# Fitting a minibinder to a charged helix and strand surface on a DUF1330 protein

The site on this bacterial DUF1330 domain-containing protein posed a mixed chemical problem. Small nonpolar side chains lay among arginines, glutamates and exposed backbone groups, so a binder had to cover greasy surface without stranding the polar groups beside it.

Target sequence: MAGYVIVDLQVTDAQVYAEFREKVAGTVEAHGGKYLVRGGSAEAIEGDWVPNRLIVMEFESVAQIKTWLASPEFTDLREIRHRSATANVIVVEGV

Starting minibinder, 84 residues: GLEEKREVMQLFHETYQGLSPKLQQKFGLSGEDIDELFIAYLKVKKKGENYKEAMKDFDKKFKKLAKAMKKPIKLYLKIKAANQ

The predicted pose of the binder on its target:
Amino acid sequence: MAGYVIVDLQVTDAQVYAEFREKVAGTVEAHGGKYLVRGGSAEAIEGDWVPNRLIVMEFESVAQIKTWLASPEFTDLREIRHRSATANVIVVEGV
Amino acid sequence: GLEEKREVMQLFHETYQGLSPKLQQKFGLSGEDIDELFIAYLKVKKKGENYKEAMKDFDKKFKKLAKAMKKPIKLYLKIKAANQ
Repeated sequence: MAGYVIVDLQVTDAQVYAEFREKVAGTVEAHGGKYLVRGGSAEAIEGDWVPNRLIVMEFESVAQIKTWLASPEFTDLREIRHRSATANVIVVEGV
Repeated sequence: GLEEKREVMQLFHETYQGLSPKLQQKFGLSGEDIDELFIAYLKVKKKGENYKEAMKDFDKKFKKLAKAMKKPIKLYLKIKAANQ
């Protein structure tokens, strides 16, 4: 079953965040992930929720996501993100 | 120059962050476009092997976003002035 990472984040330092953004895609690809949504504009159809920057990534499994999250290369980049954005991040198992 | 454009890019970011989600939707604003512009800026600053191509890409992205941000910036500055 595929695994999904869903992120709703708010950029607090645009230039530092761009450094993170430029480097993180390589780590996702190295762990077999791909971006399905990456900060595209969003429209509320029902309810009040509109994400600031929505990111959706697909991996082959939740286990692969957890390996990526624990990897040194992502862990180093996560520090850059923490300095440049606030985020809510979830992992979701697909059908 | 490049530094003047950097200051304008900061205003793009502040405008996006300072408008409500409804207003962001109304103007069709995308955080992705702001992120991609800053990435393009960083590539120009590196002055690497592809400097001319990086500058061409940056100028294209900057021009596109500047056009899209014209009305949003005007509104943002009015809101900011009213809230002082």

The structures were computed, as was every verdict on whether a swap helped, hurt or made no difference; nothing was measured. Each design was made from the best one so far, called the parent sequence, and compared with it. Residues belong to the binder unless marked as the target's.

## Helices 1 and 3 facing target Q15 and R53

I34Y, in helix 3, gave a large predicted loss. I34 had only grazed target R53, and with tyrosine there the binder could not be placed reliably on the target. The ring may have been too bulky, but no dependable contacts were available to confirm that. The starting design remained the parent sequence.

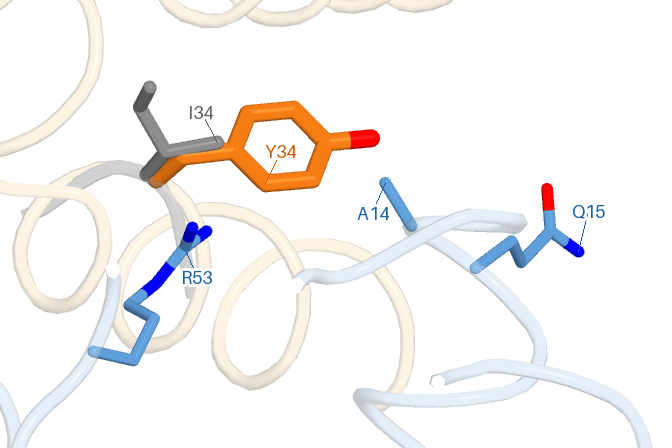
I34Y overlaid on the parent sequence's pose, with the old side chain gray, the new one orange, and target A14, Q15 and R53 blue. Dashes in these pictures mark polar contacts in a single prediction; a bond that most other predictions lack is treated as absent in the text.

R6K, in helix 1, left predicted binding about the same. Arginine and lysine each hydrogen-bonded to target Q15, suggesting that either long, positively charged donor could serve here. The swap was not kept.

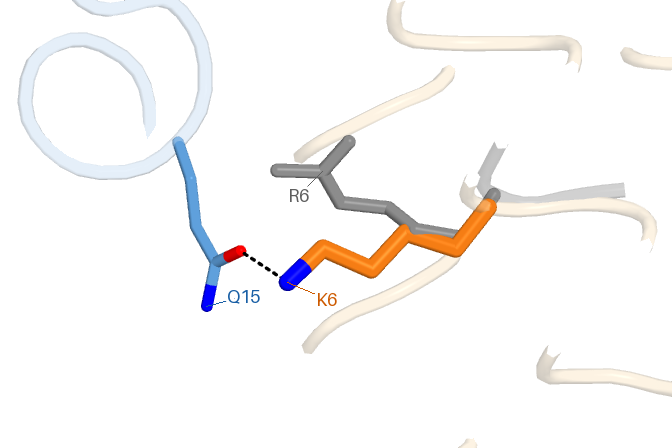
R6K beside target Q15.

## Helix 2 and the target strand around A42

The predicted effect of Q25R was positive. Like glutamine, arginine hydrogen-bonded to the backbone of target A42 and rested against target E43. Its positive charge may have suited that acidic neighbor, although no salt bridge appeared.

Elsewhere, Y16 and S30 lost their hydrogen bonds to the backbone of target N52 and G39, respectively, and E32 stopped packing against target G39. The contacts alone therefore did not explain the gain. Q25R entered the parent sequence.

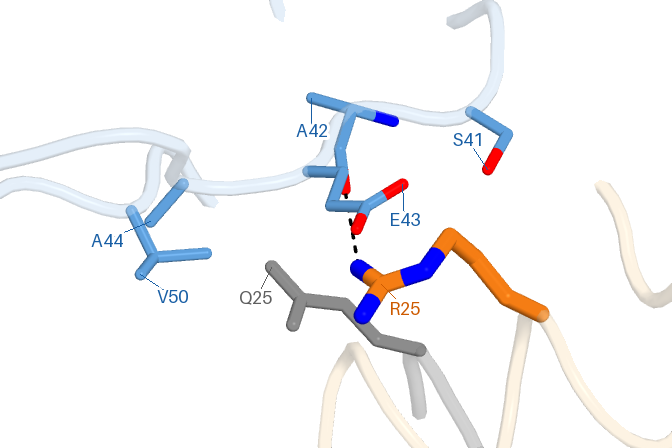
Q25R with target S41, A42, E43, A44 and V50.

## Helix 3 along the target's arginines

G31I was expected to be a weaker binder. Glycine had hydrogen-bonded through its backbone to target R53, whereas isoleucine pressed against target G39 and R53 without that bond. Q17 and R25 also lost their hydrogen bonds to the target backbone, and P21 came off target V50, as if the added side chain had wedged the partners apart. Glycine stayed.

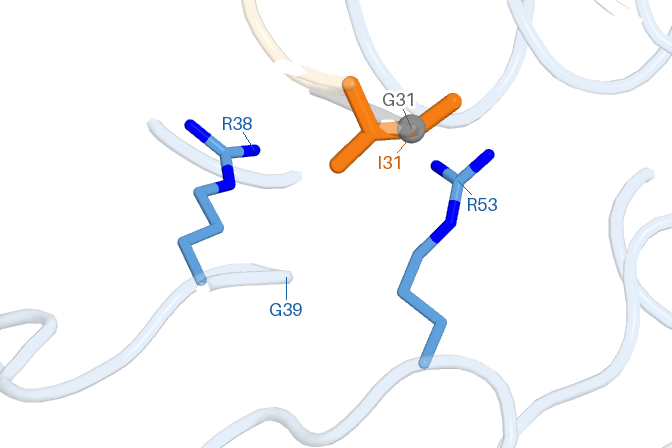
G31I near target R38, G39 and R53.

For I39A, the predicted effect was neutral. Isoleucine had covered target A18, R21 and E22, while alanine merely brushed target A18. E32 traded its salt bridge with target R21 for a backbone hydrogen bond to target G39, Q17 bonded to target R53, S30 met target S41, and L42 left target Q15. These adjustments may have offset the lost packing. I39 was retained.

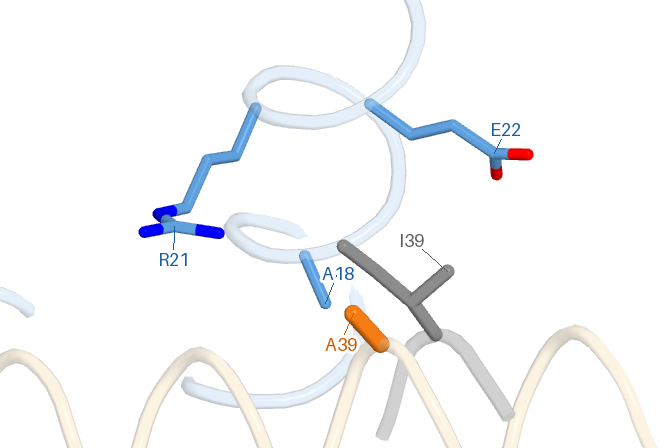
I39A opposite target A18, R21 and E22.

## Contacts spread across helices 1, 2 and 3

R6Q+Q17N+R25Q+E36M produced a large predicted loss and was discarded. In the parent sequence, R6 had hydrogen-bonded to target Q15, Q17 and R25 had bonded to the backbone of target V11 and A42, and E36 had lightly touched target R21. The variant had no trustworthy bound arrangement. It undid the helpful Q25R, but each swap's share of the damage was unknown.

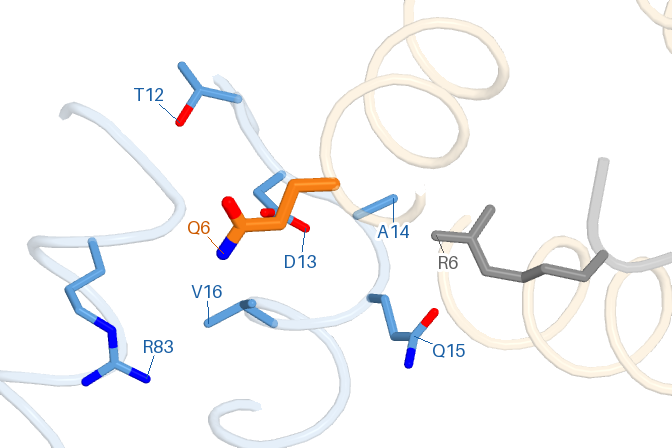
R6Q superimposed on the parent sequence's pose, with target T12, D13, A14, Q15, V16 and R83.

R6K+H13D+R25Y+G31S was expected to be a much weaker binder and was also dropped. No convincing complex emerged. Since R6K alone had been neutral, suspicion fell on the others: H13D put a charge where histidine had lain against target V11 and A14, R25Y removed the arginine beside target E43, and G31S added a side chain by target R53.

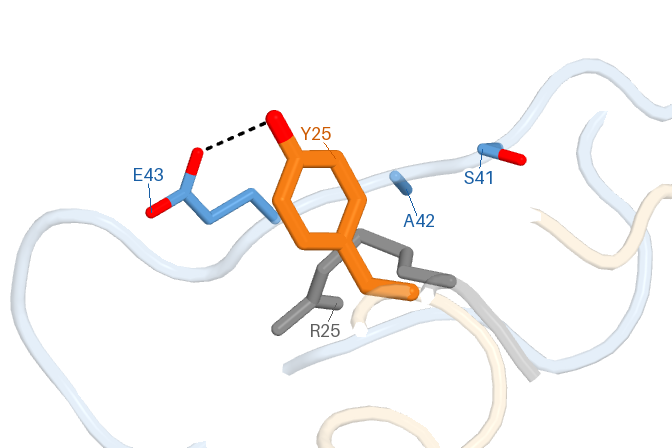
R25Y next to target S41, A42 and E43.

With H13I+D35E+I39V+L42Q, the predicted effect was strongly negative, and the parent sequence stood. D35 had formed salt bridges with target R21 and R53, while H13, I39 and L42 had supplied packing on and beside the target helix. The variant's placement was too uncertain to read. Lengthening the acid or making position 42 polar could have hurt, but neither was tested alone.

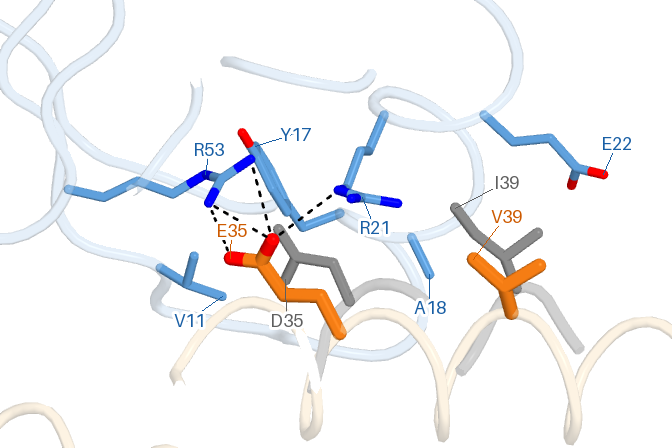
D35E and I39V among target V11, Y17, A18, R21, E22 and R53.

## The flanks of the target helix

H13F, in helix 1, brought a predicted gain and was carried forward. Phenylalanine sat against target V11 and A14, just as histidine had. With the partners unchanged, the likely reason was chemical fit: a wholly nonpolar ring can cover valine and alanine without burying nitrogens that prefer water.

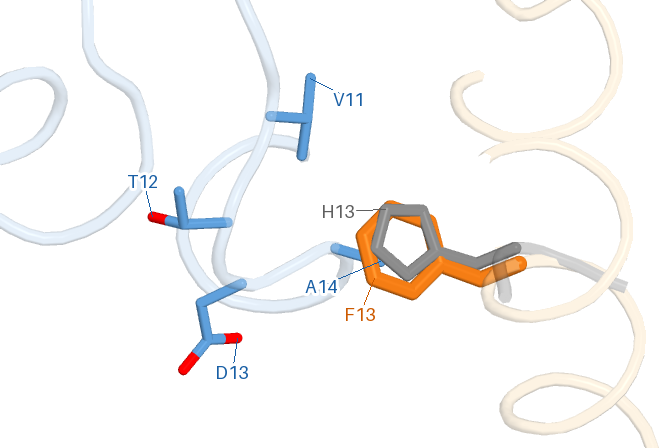
H13F with target V11, T12, D13 and A14.

K43I, in helix 3, brought a predicted loss and was not kept. Both side chains made only glancing contact with target E22, so the contacts offered no clear explanation. Lysine may have provided a loose attraction to that glutamate, or simply suited an exposed position better.

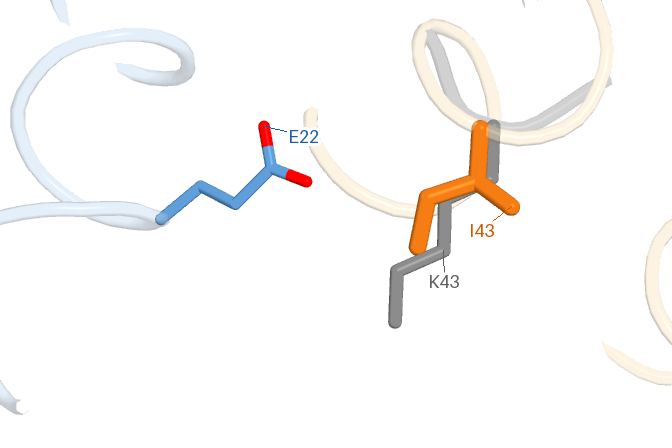
K43I beside target E22.

## Around target Y17, R21 and R53

F13L+E32Q+D35E+K45F had a strongly negative predicted effect and was set aside. F13 had covered target V11 and A14, E32 had paired with target R21, and D35 with target R21 and R53; K45 had made no consistent contact. No reliable binding mode was found for the variant. Neutralizing one acid and lengthening another plausibly upset the charge pairing, though the lost ring could also have mattered.

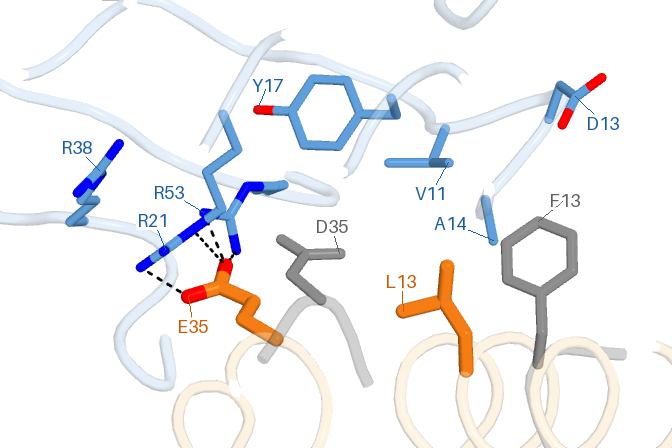
D35E and F13L with target V11, D13, A14, Y17, R21, R38 and R53.

G31D+E36D+F38Y+M69Y was expected to be a far weaker binder. Its contacts looked attractive nonetheless: D31 formed a salt bridge with target R53, and D36 turned a faint contact with target R21 into another. Y38 kept phenylalanine's packing against target A14 and Q15, and position 69 in helix 4 stayed out of steady contact. However, glycine's backbone hydrogen bond to target R53 was gone, one possible cause of the loss. None of these swaps advanced from this design.

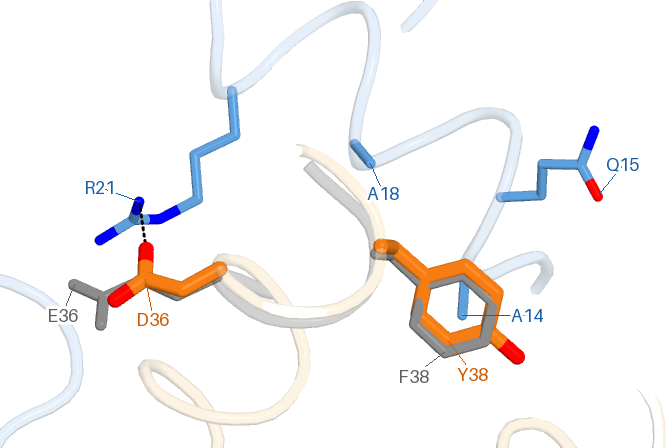
F38Y and E36D facing target A14, Q15, A18 and R21.

G31Y on its own gave a large predicted loss, so glycine stayed. Tyrosine lay against target V11, Y17 and R53, and K46 gained a salt bridge with target E22, but the backbone bond to target R53 again disappeared. Together with the isoleucine and aspartate variants, this suggested that a close backbone approach here was worth more than extra side-chain contact.

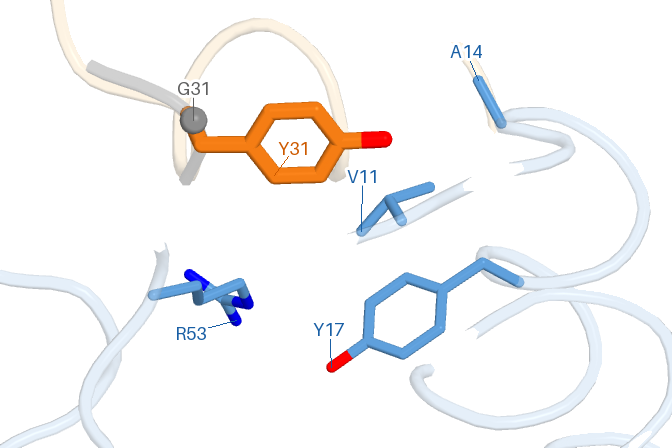
G31Y among target V11, A14, Y17 and R53.

The predicted effect of Q17N+E32D+D35L+M69Y was negative. N17 kept the bond to the backbone of target V11 and added one to target Q10, D32 paired with target R53 as well as R21, and Y69 made no lasting contact. L35 packed against target A14, Y17, A18 and R21 but could not form aspartate's salt bridges, a plausible cost. I39 and L42 also lost their packing with target R21 and A18, respectively. The parent sequence was unchanged.

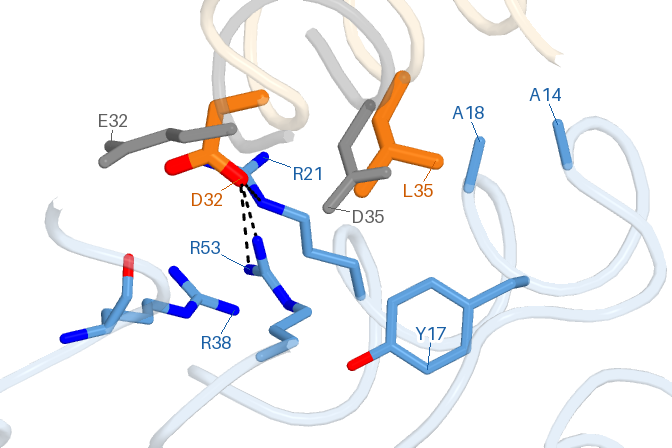
D35L and E32D with target A14, Y17, A18, R21, R38 and R53.

## Polar contacts across the site

Q17E+Q24R+E36D+A68K was expected to be a stronger binder and became the parent sequence. E17 gave up glutamine's bond to the backbone of target V11 and only skimmed target Q10, V11, N52 and R53. In helix 2, R24 hydrogen-bonded to target N52, where glutamine had found no steady partner. D36 formed a salt bridge with target R21, E32 gained packing against target R38, and position 68 in helix 4 remained without a consistent contact.

The new polar bonds were plausible contributors, but no swap was isolated. E36D had made the same salt bridge in an earlier design with a large predicted loss, so that contact did not guarantee a gain.

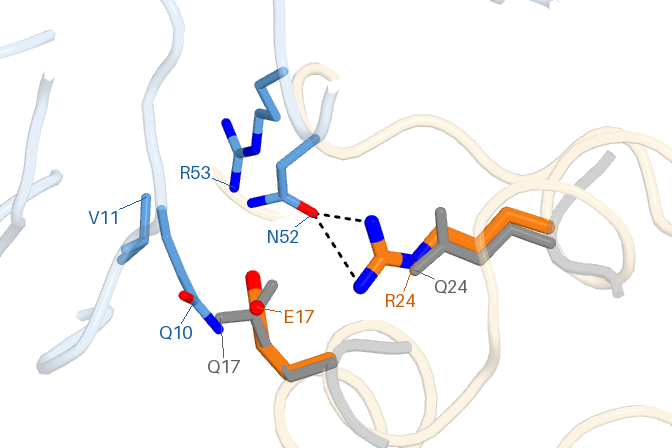
Q17E and Q24R near target Q10, V11, N52 and R53.

R6N+E17L+E32Q+K45Y led to a large predicted loss and was rejected. R6 had bonded to target Q15 and E32 had formed salt bridges with target R21 and R38, while E17 and K45 had made only marginal contacts. The variant could not be positioned with confidence. Removing acids near the target's arginines may have hurt, as may shortening the donor at position 6.

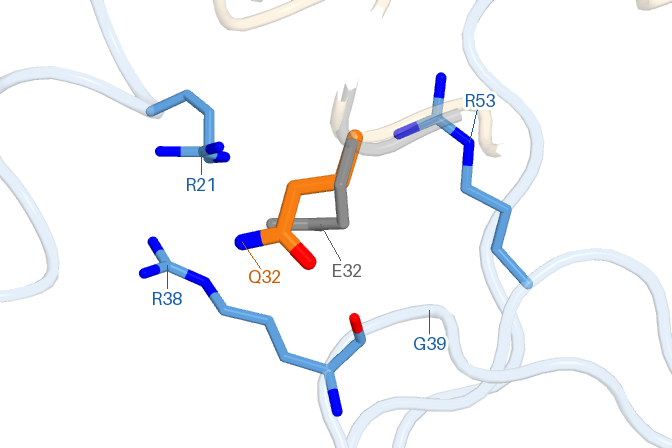
E32Q laid over the parent sequence's pose, with target R21, R38, G39 and R53.

For R6D+I39K+K43Y+K46H, the predicted effect was strongly negative, and the swaps were not kept. No dependable complex was obtained. Judging from the parent sequence, R6D removed the donor to target Q15, I39K put a positive charge near target R21, and the other swaps replaced lysines lying loosely by target E22. Any of these could have contributed.

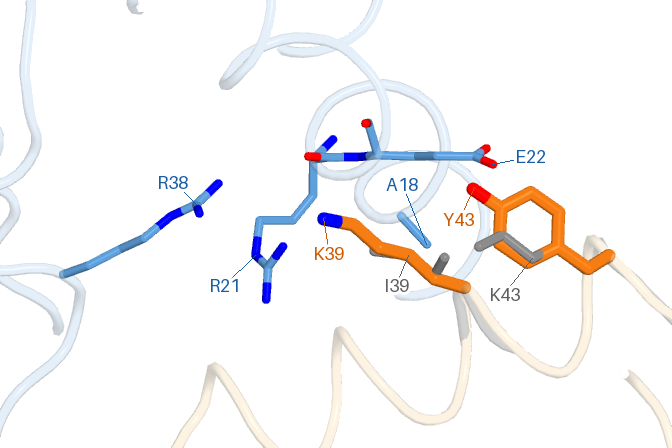
I39K and K43Y overlaid on the parent sequence's pose, with target A18, R21, E22 and R38.

## The interface as a whole

The best design carried H13F+Q17E+Q24R+Q25R+E36D+A68K. It was expected to be a much stronger binder than the starting design, and its interface was modelled with confidence.

Final sequence: GLEEKREVMQLFFETYEGLSPKLRRKFGLSGEDIDDLFIAYLKVKKKGENYKEAMKDFDKKFKKLAKKMKKPIKLYLKIKAANQ

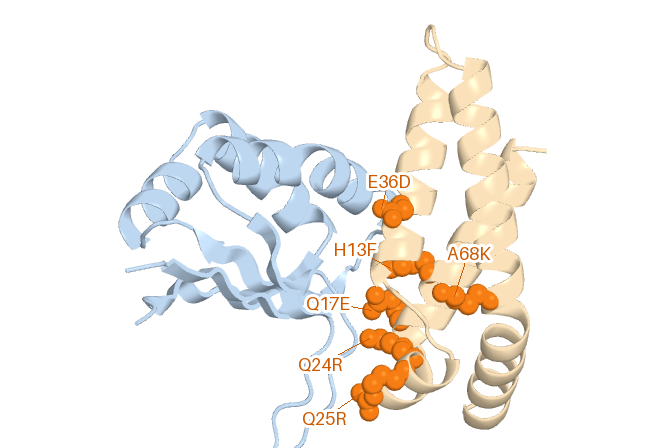
The final complex, with the target pale blue, the binder pale orange, and side chains that differ from the start as orange spheres.

The predictions favored an acidic helix 3 facing the target's arginines, with E32 paired to target R21 and R38, D35 to target R21 and R53, and D36 to target R21. They also favored glycine at position 31, whose backbone bonded to target R53.

Beside that charged center, they favored nonpolar cover: F13 over target V11, T12 and A14, with F38, I39 and L42 along the target helix, although alanine was tolerated at 39. P21 rested on target V50, and long, positive donors completed the rim: arginine or lysine at 6 for target Q15, R24 for target N52, and R25 for the backbone of target A42.

The clearest things to avoid, each a predicted loss on its own, were bulky side chains at 31, tyrosine at 34 and isoleucine in place of K43. Neutralizing E32 or replacing D35 also looked risky, though those swaps appeared only in combination with others.